Substitutions in a nanobody against a Complex 1 LYR protein

The target is a Complex 1 LYR protein domain-containing protein from saccharomyceta: MARLSGLQREVLKLYRQCVRTVKTKPPSAQEHWRKFIRGEFKRYQHLTKKDFGAIEHLIRVGHRRFEMLSDPQIKDING

The starting nanobody, numbered sequentially along its chain, is: QVQLVESGGGLVQAGGSLRLSCAASGSIFSTADMGWYRQAPGKERELVAAIFRSGFTIYADSVKGRFTISRDNAKNTVYLQMNSLKPEDTAVYYCNFESPTYRGGIIVDYDYWGKGTPVTVSS

Folding the sequences together gives this model.
């Protein structure tokens, strides 16, 4: 479906932004952040092919996670 | 409708400890991400700690090692244990719940804030 592919492309862009921003974190923290980010996007992955609501939610989550990753006062994450 | 009620603030000497609690009234499910923020006079509100529904936790660098966030999903309550308090921790502390709710393929994001509990750390 053509419109679904546009939204899926936006999710991938947000994911790539998050992964790129992880590189700004201390080296010891980077794999912790990657694990967290992968988990956040994977949670809804099975829904993104058929469910516009799930895709729109994942876009909102992606933006919130990007804002958190961009905060220099937050250096590490624990799982 | 959800209301958040913070408690546990007050006046404490530097080096002391406080435990903040934030209980949600109404229906909040284990899908919530929870956090504590603080705002000192003349400053912007800042994140102190968050605990995600996945179990991951984050802390502001200024509180890491001194503060511990935890949650009790059965009571819809988030806690902030604050140890080794410093005067610079003086602020009003706010709890926050973010809860997406699925209903028939529709996601509704709820963002709830408490009224705040003041913490004063004297030197």

All structures and binding effects described here, however plausible, are computed rather than measured.

The first mutant changes Pro100 to Tyr and Asp109 to Glu in the binder's CDR3. Pro100 rests on target His57, and Asp109 forms salt bridges with target Arg60 and Arg64. The pair produces tighter predicted binding, and this mutant becomes the parent. Tyr100 reaches target Tyr44 as well as His57, while Glu109 keeps Arg60 and trades Arg64 for a hydrogen bond to His57. The longer reach of either side chain may explain the gain.

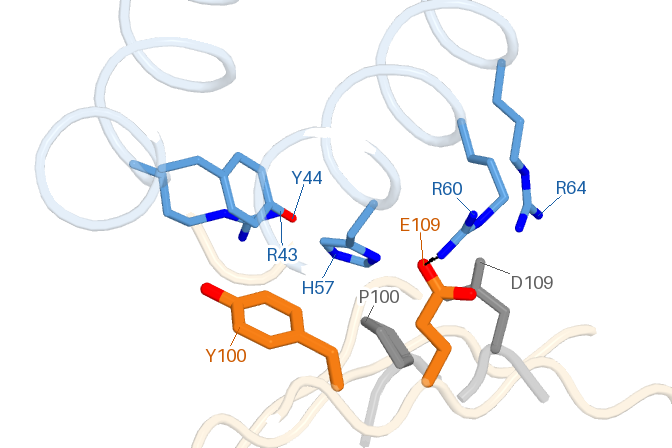
Pro100 to Tyr and Asp109 to Glu (old side chains gray, new orange) near target Tyr44, His57, Arg60 and Arg64 (blue). Each close-up shows one of several predicted models, with close polar atoms joined by dashes; the text follows the consensus of the predictions, so the two can differ.

Phe52 to Trp and Tyr102 to Leu come next. Phe52, in CDR2, lies against target Phe36, Arg65 and Met68, while Tyr102, in CDR3, touches target Leu47 and hydrogen-bonds to Asp51. The binder bearing both is predicted to stick far worse than the parent. It cannot be placed reliably, so crowding by the larger indole and loss of the tyrosine hydroxyl remain conjectures.

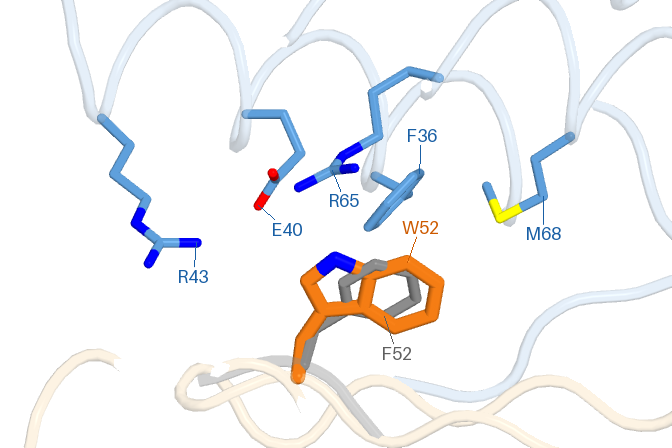
Phe52 to Trp near target Phe36, Arg65 and Met68.

Phe56 to Ser is paired with Ile107 to Leu. Phe56, in CDR2, contacts target Lys35, Phe36 and the tail from Ile77 to Gly79; Ile107, in CDR3, contacts target Ala54 and His57. Where both are made, predicted affinity falls steeply. No dependable pose emerges. Losing the ring that spans helix and tail is a plausible cause, although Leu107 may contribute.

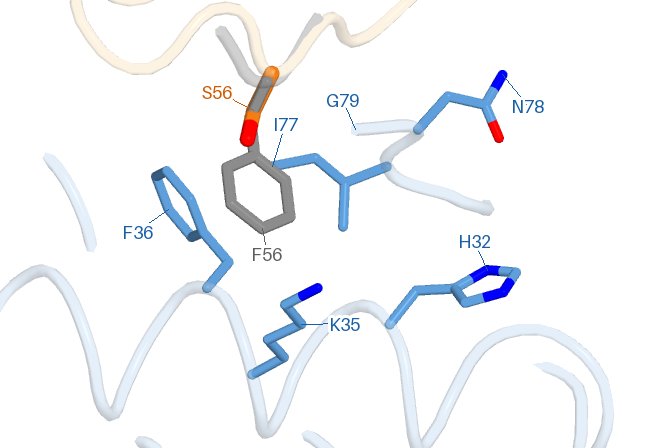
Phe56 to Ser near target Lys35, Phe36 and Ile77 through Gly79.

Asp33 to Glu lengthens a CDR1 residue that forms salt bridges with target Arg43 and Arg65, close to the like-charged Glu40. Once it is made, the binder is expected to grip far more loosely than the parent. Glu33 keeps only Arg65, and binder Arg53, Tyr100 and Tyr102 lose packing on target Arg43, Tyr44 and Leu47, respectively. The displaced carboxylate may fit poorly, but these contacts hardly explain so large a drop.

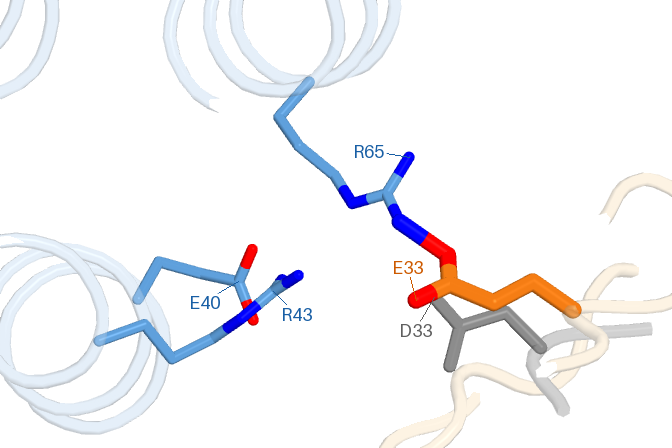
Asp33 to Glu near target Glu40, Arg43 and Arg65.

Glu98 to Tyr replaces a CDR3 acid paired with target Arg64 and Arg65. In this model, the substitution appears to leave the binder better at binding, and it is carried forward. Tyr98 lies on target Val61 and Arg64, and binder Asn96 gains a hydrogen bond to Arg64. Binder Leu47 and Phe52 also reach target Met68 and Ile77, respectively. Covering this helix's nonpolar surface seems worth more than the exposed salt bridges.

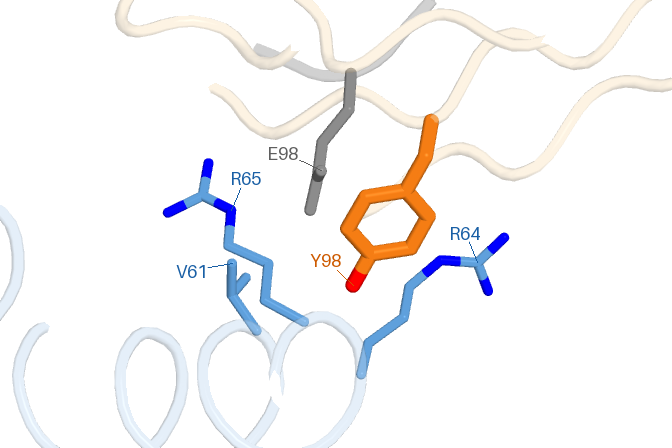
Glu98 to Tyr near target Val61, Arg64 and Arg65.

Ser54 to Trp alters a CDR2 residue that grazes target Phe36 and Glu40, and Asn96 to Leu replaces the CDR3 hydrogen-bond partner of target Arg64. If both are introduced, the predicted verdict is impairment. Trp54 leans on target Arg43, while Leu96 only brushes target Arg64 and Met68. Leucine's side chain cannot hydrogen-bond, a loss that may outweigh the new packing.

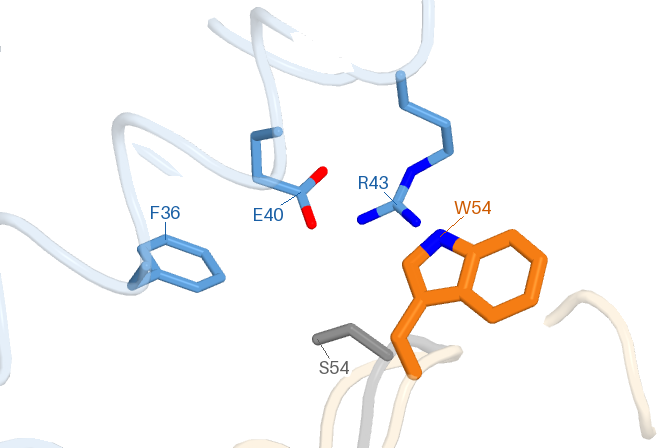
Ser54 to Trp near target Phe36, Glu40 and Arg43.

Asp33 to Glu returns with Ile58 to Phe. Asp33 now pairs with target Arg65 alone, and Ile58, in CDR2, nestles among target Trp33, Met68, Ile74 and Ile77. The combination produces far weaker predicted binding. No trustworthy pose results. Glu33 is already costly alone in the previous parent, so the ring's own effect is uncertain.

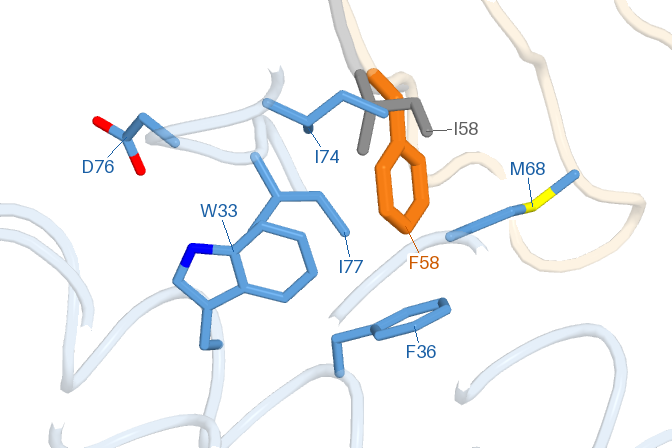
Ile58 to Phe near target Trp33, Met68, Ile74 and Ile77.

Another mutant combines Phe52 to Ser with Tyr100 to Phe. In the parent, Phe52 touches target Phe36, Arg65, Met68 and Ile77, and Tyr100 touches target Val61. This binder is predicted to stick far worse than the parent. Its placement is unresolved, but stripping a well-packed ring seems likelier to matter than removing a hydroxyl.

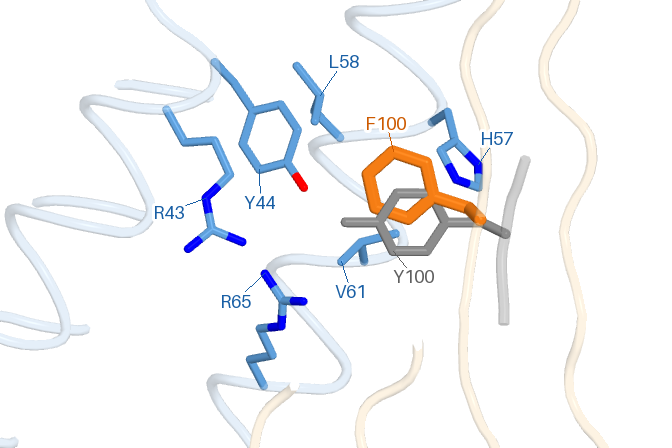
Tyr100 to Phe near target Tyr44, His57 and Val61.

Arg53 to Tyr and Phe56 to Tyr both alter CDR2, where Arg53 skims target Arg65 and Phe56 spans the target's helix and tail. With both made, predicted affinity is roughly preserved, and the parent is retained. Tyr53 remains peripheral. Tyr56 keeps target Phe36 and the tail but loses Lys35, and binder Asp61 loses its salt bridge to target Lys75. The retained ring probably supplies the packing that matters.

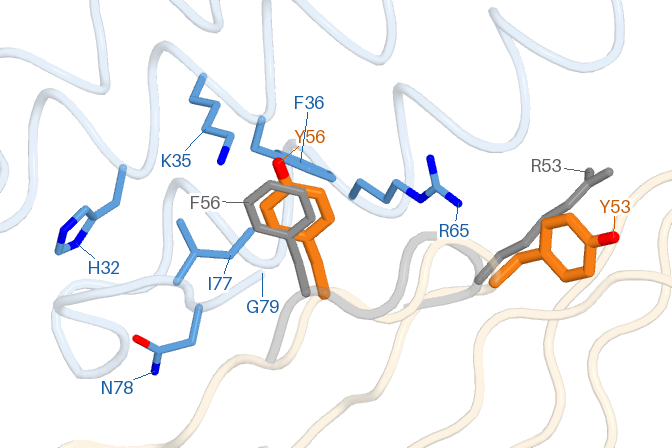
Arg53 to Tyr and Phe56 to Tyr near target Lys35, Phe36, Arg65 and Ile77.

Arg53 to His and Ser54 to Arg change residues in faint contact with target Arg65 and with Phe36 and Glu40, respectively. Once they are made, the binder is expected to grip about as tightly as the parent, which stays. His53 makes little contact, and Arg54 lies against target Arg43, where charge repulsion may cancel the added packing.

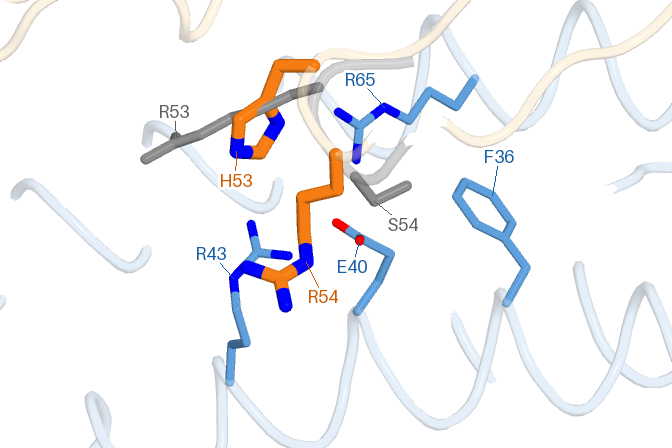
Arg53 to His and Ser54 to Arg near target Phe36, Glu40, Arg43 and Arg65.

Thr57 to Tyr accompanies Gly105 to Asn. Thr57, in CDR2, shares a backbone hydrogen bond with target Asn78, and Gly105, in CDR3, grazes target Asp51 and Gly53. In this model, the binder appears no better or worse at binding, and neither substitution is kept. Tyr57 retains the bond and adds packing on Asn78, while Asn105 finds no lasting partner. A main-chain bond probably depends little on the side chain.

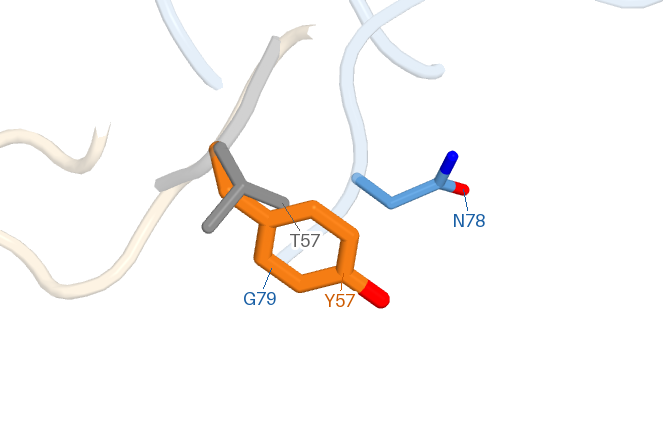
Thr57 to Tyr near target Asn78 and Gly79.

Asp33 to Trp and Glu109 to Ser replace the acids paired with target Arg65 and Arg60, respectively. If both are introduced, the predicted verdict is essentially no change, and the parent stands. Binder Trp33 covers target Arg64 and Met68, and Ser109 hydrogen-bonds to target His57. These contacts may offset the lost salt bridges, suggesting that size alone is not what hampers Glu33.

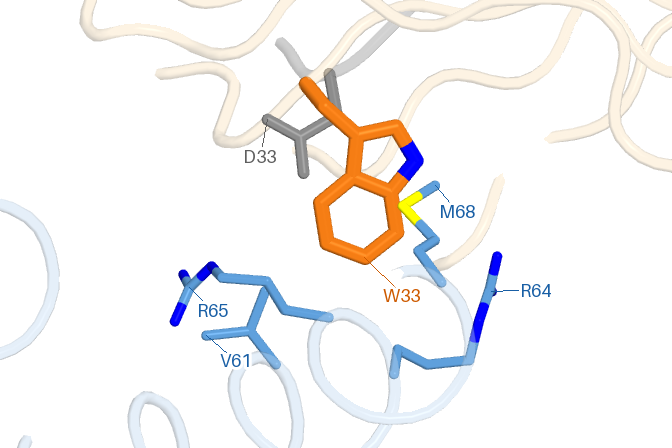
Asp33 to Trp near target Val61, Arg64, Arg65 and Met68.

Ile58 to Tyr is combined with Tyr102 to Arg. Ile58 occupies the hydrophobic patch around target Met68, while Tyr102 hydrogen-bonds to target Asp51 and touches Ala54. Together they produce far weaker predicted binding. The binder docks differently, with Tyr58 on target Leu47 and Ala54, and Arg102 at target Asp71, Gln73 and Ile74. The original patch may not accommodate a bulky, more polar ring, although either substitution could drive the move.

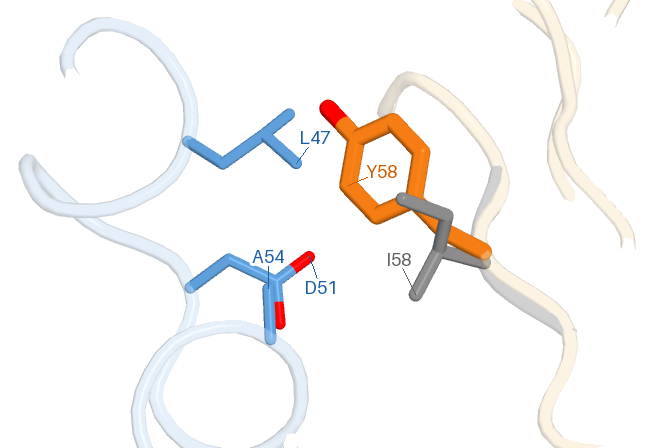
Ile58 to Tyr near target Leu47, Asp51 and Ala54, with the parent overlaid on the mutant's pose.

Phe56 to Val and Ile58 to Asn alter CDR2 side chains that together contact target Trp33, Phe36, Met68 and the tail. Where both are made, predicted affinity drops sharply. No reliable pose is found. A smaller side chain at 56 and a polar amide at 58 would plausibly leave this nonpolar surface poorly covered.

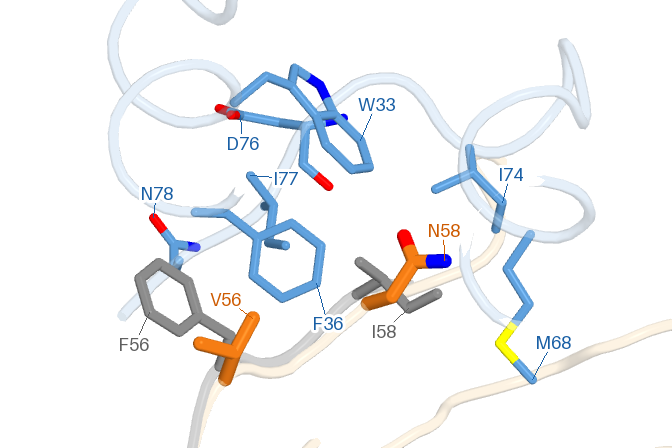
Phe56 to Val and Ile58 to Asn, overlaid on the parent's pose, near target Trp33, Phe36, Met68 and Ile77.

Ser99 to Val joins Tyr102 to Arg in CDR3. Ser99 has no persistent target contact, and Tyr102 sits against target Asp51 and Ala54. Once both are made, the binder is expected to grip more tightly, and it becomes the parent. Arg102 forms a salt bridge with Asp51, while Val99 still lacks a steady partner. Binder Ile107 gains a backbone hydrogen bond to target Arg60, Glu109 regains target His57, and Tyr100 leaves target Val61. The charge pair may help, as may loop shaping by valine. The result also points to Tyr58 as the likelier cause of the earlier redocking.

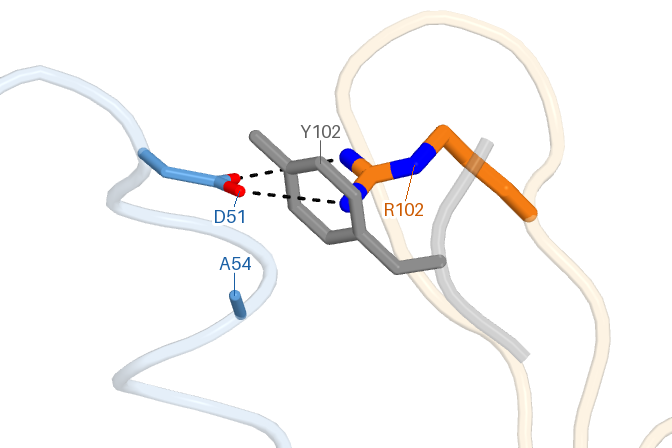
Tyr102 to Arg near target Asp51 and Ala54, with the earlier binder overlaid on the mutant's pose.

Gly105 to Asn, made alone, changes a residue that just brushes target Gly53. In this model, binding appears no better or worse, and the parent is kept. Asn105 touches Gly53 just as lightly, probably too little to matter.

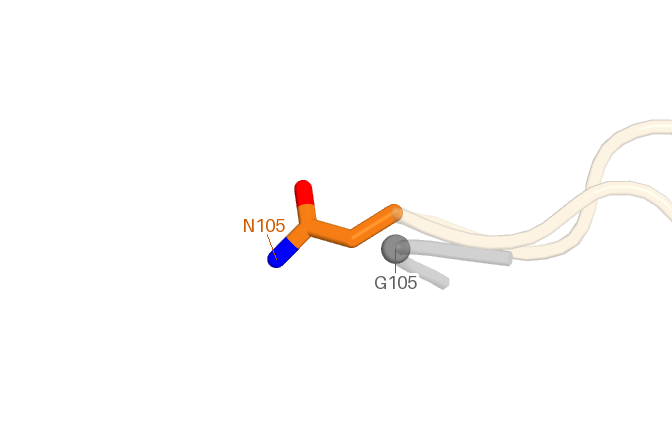
Gly105 to Asn, with no target residue close enough to draw.

The best design carries Glu98 to Tyr, Ser99 to Val, Pro100 to Tyr, Tyr102 to Arg and Asp109 to Glu. Its interface is modelled with confidence, and it is predicted to bind far better than the starting nanobody: QVQLVESGGGLVQAGGSLRLSCAASGSIFSTADMGWYRQAPGKERELVAAIFRSGFTIYADSVKGRFTISRDNAKNTVYLQMNSLKPEDTAVYYCNFYVYTRRGGIIVEYDYWGKGTPVTVSS

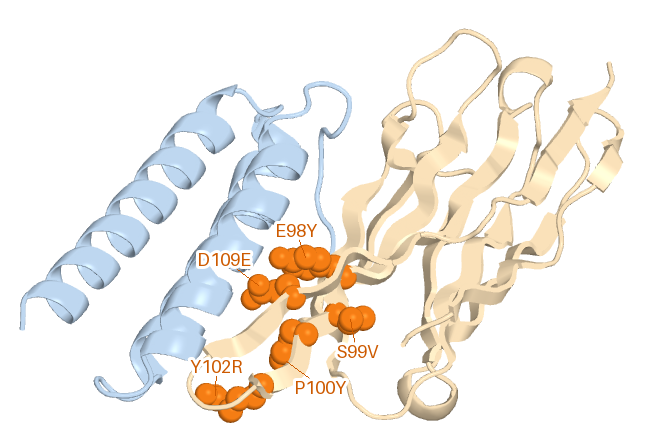
The final complex, with the target pale blue, the binder pale orange and the substituted side chains as orange spheres.

The predictions favor a hydrophobic CDR2 anchor on target Trp33, Phe36, Met68, Ile74 and Ile77, formed by binder Phe52, an aromatic ring at 56 and Ile58. In CDR3 they favor Tyr98 over target Val61 and Arg64, the only gain traced to a single substitution. They also favor two pairs: Tyr100 with Glu109 around target His57 and Arg60, and Val99 with a positive Arg102 facing target Asp51. Binder positions 53, 57 and 105 appear tolerant but offer no gain. The predictions disfavor Glu33 and the pairing of Trp54 with Leu96. On the evidence of double mutants only, they also warn against resizing Phe52, removing the ring at 56, or placing an aromatic or polar side chain at 58.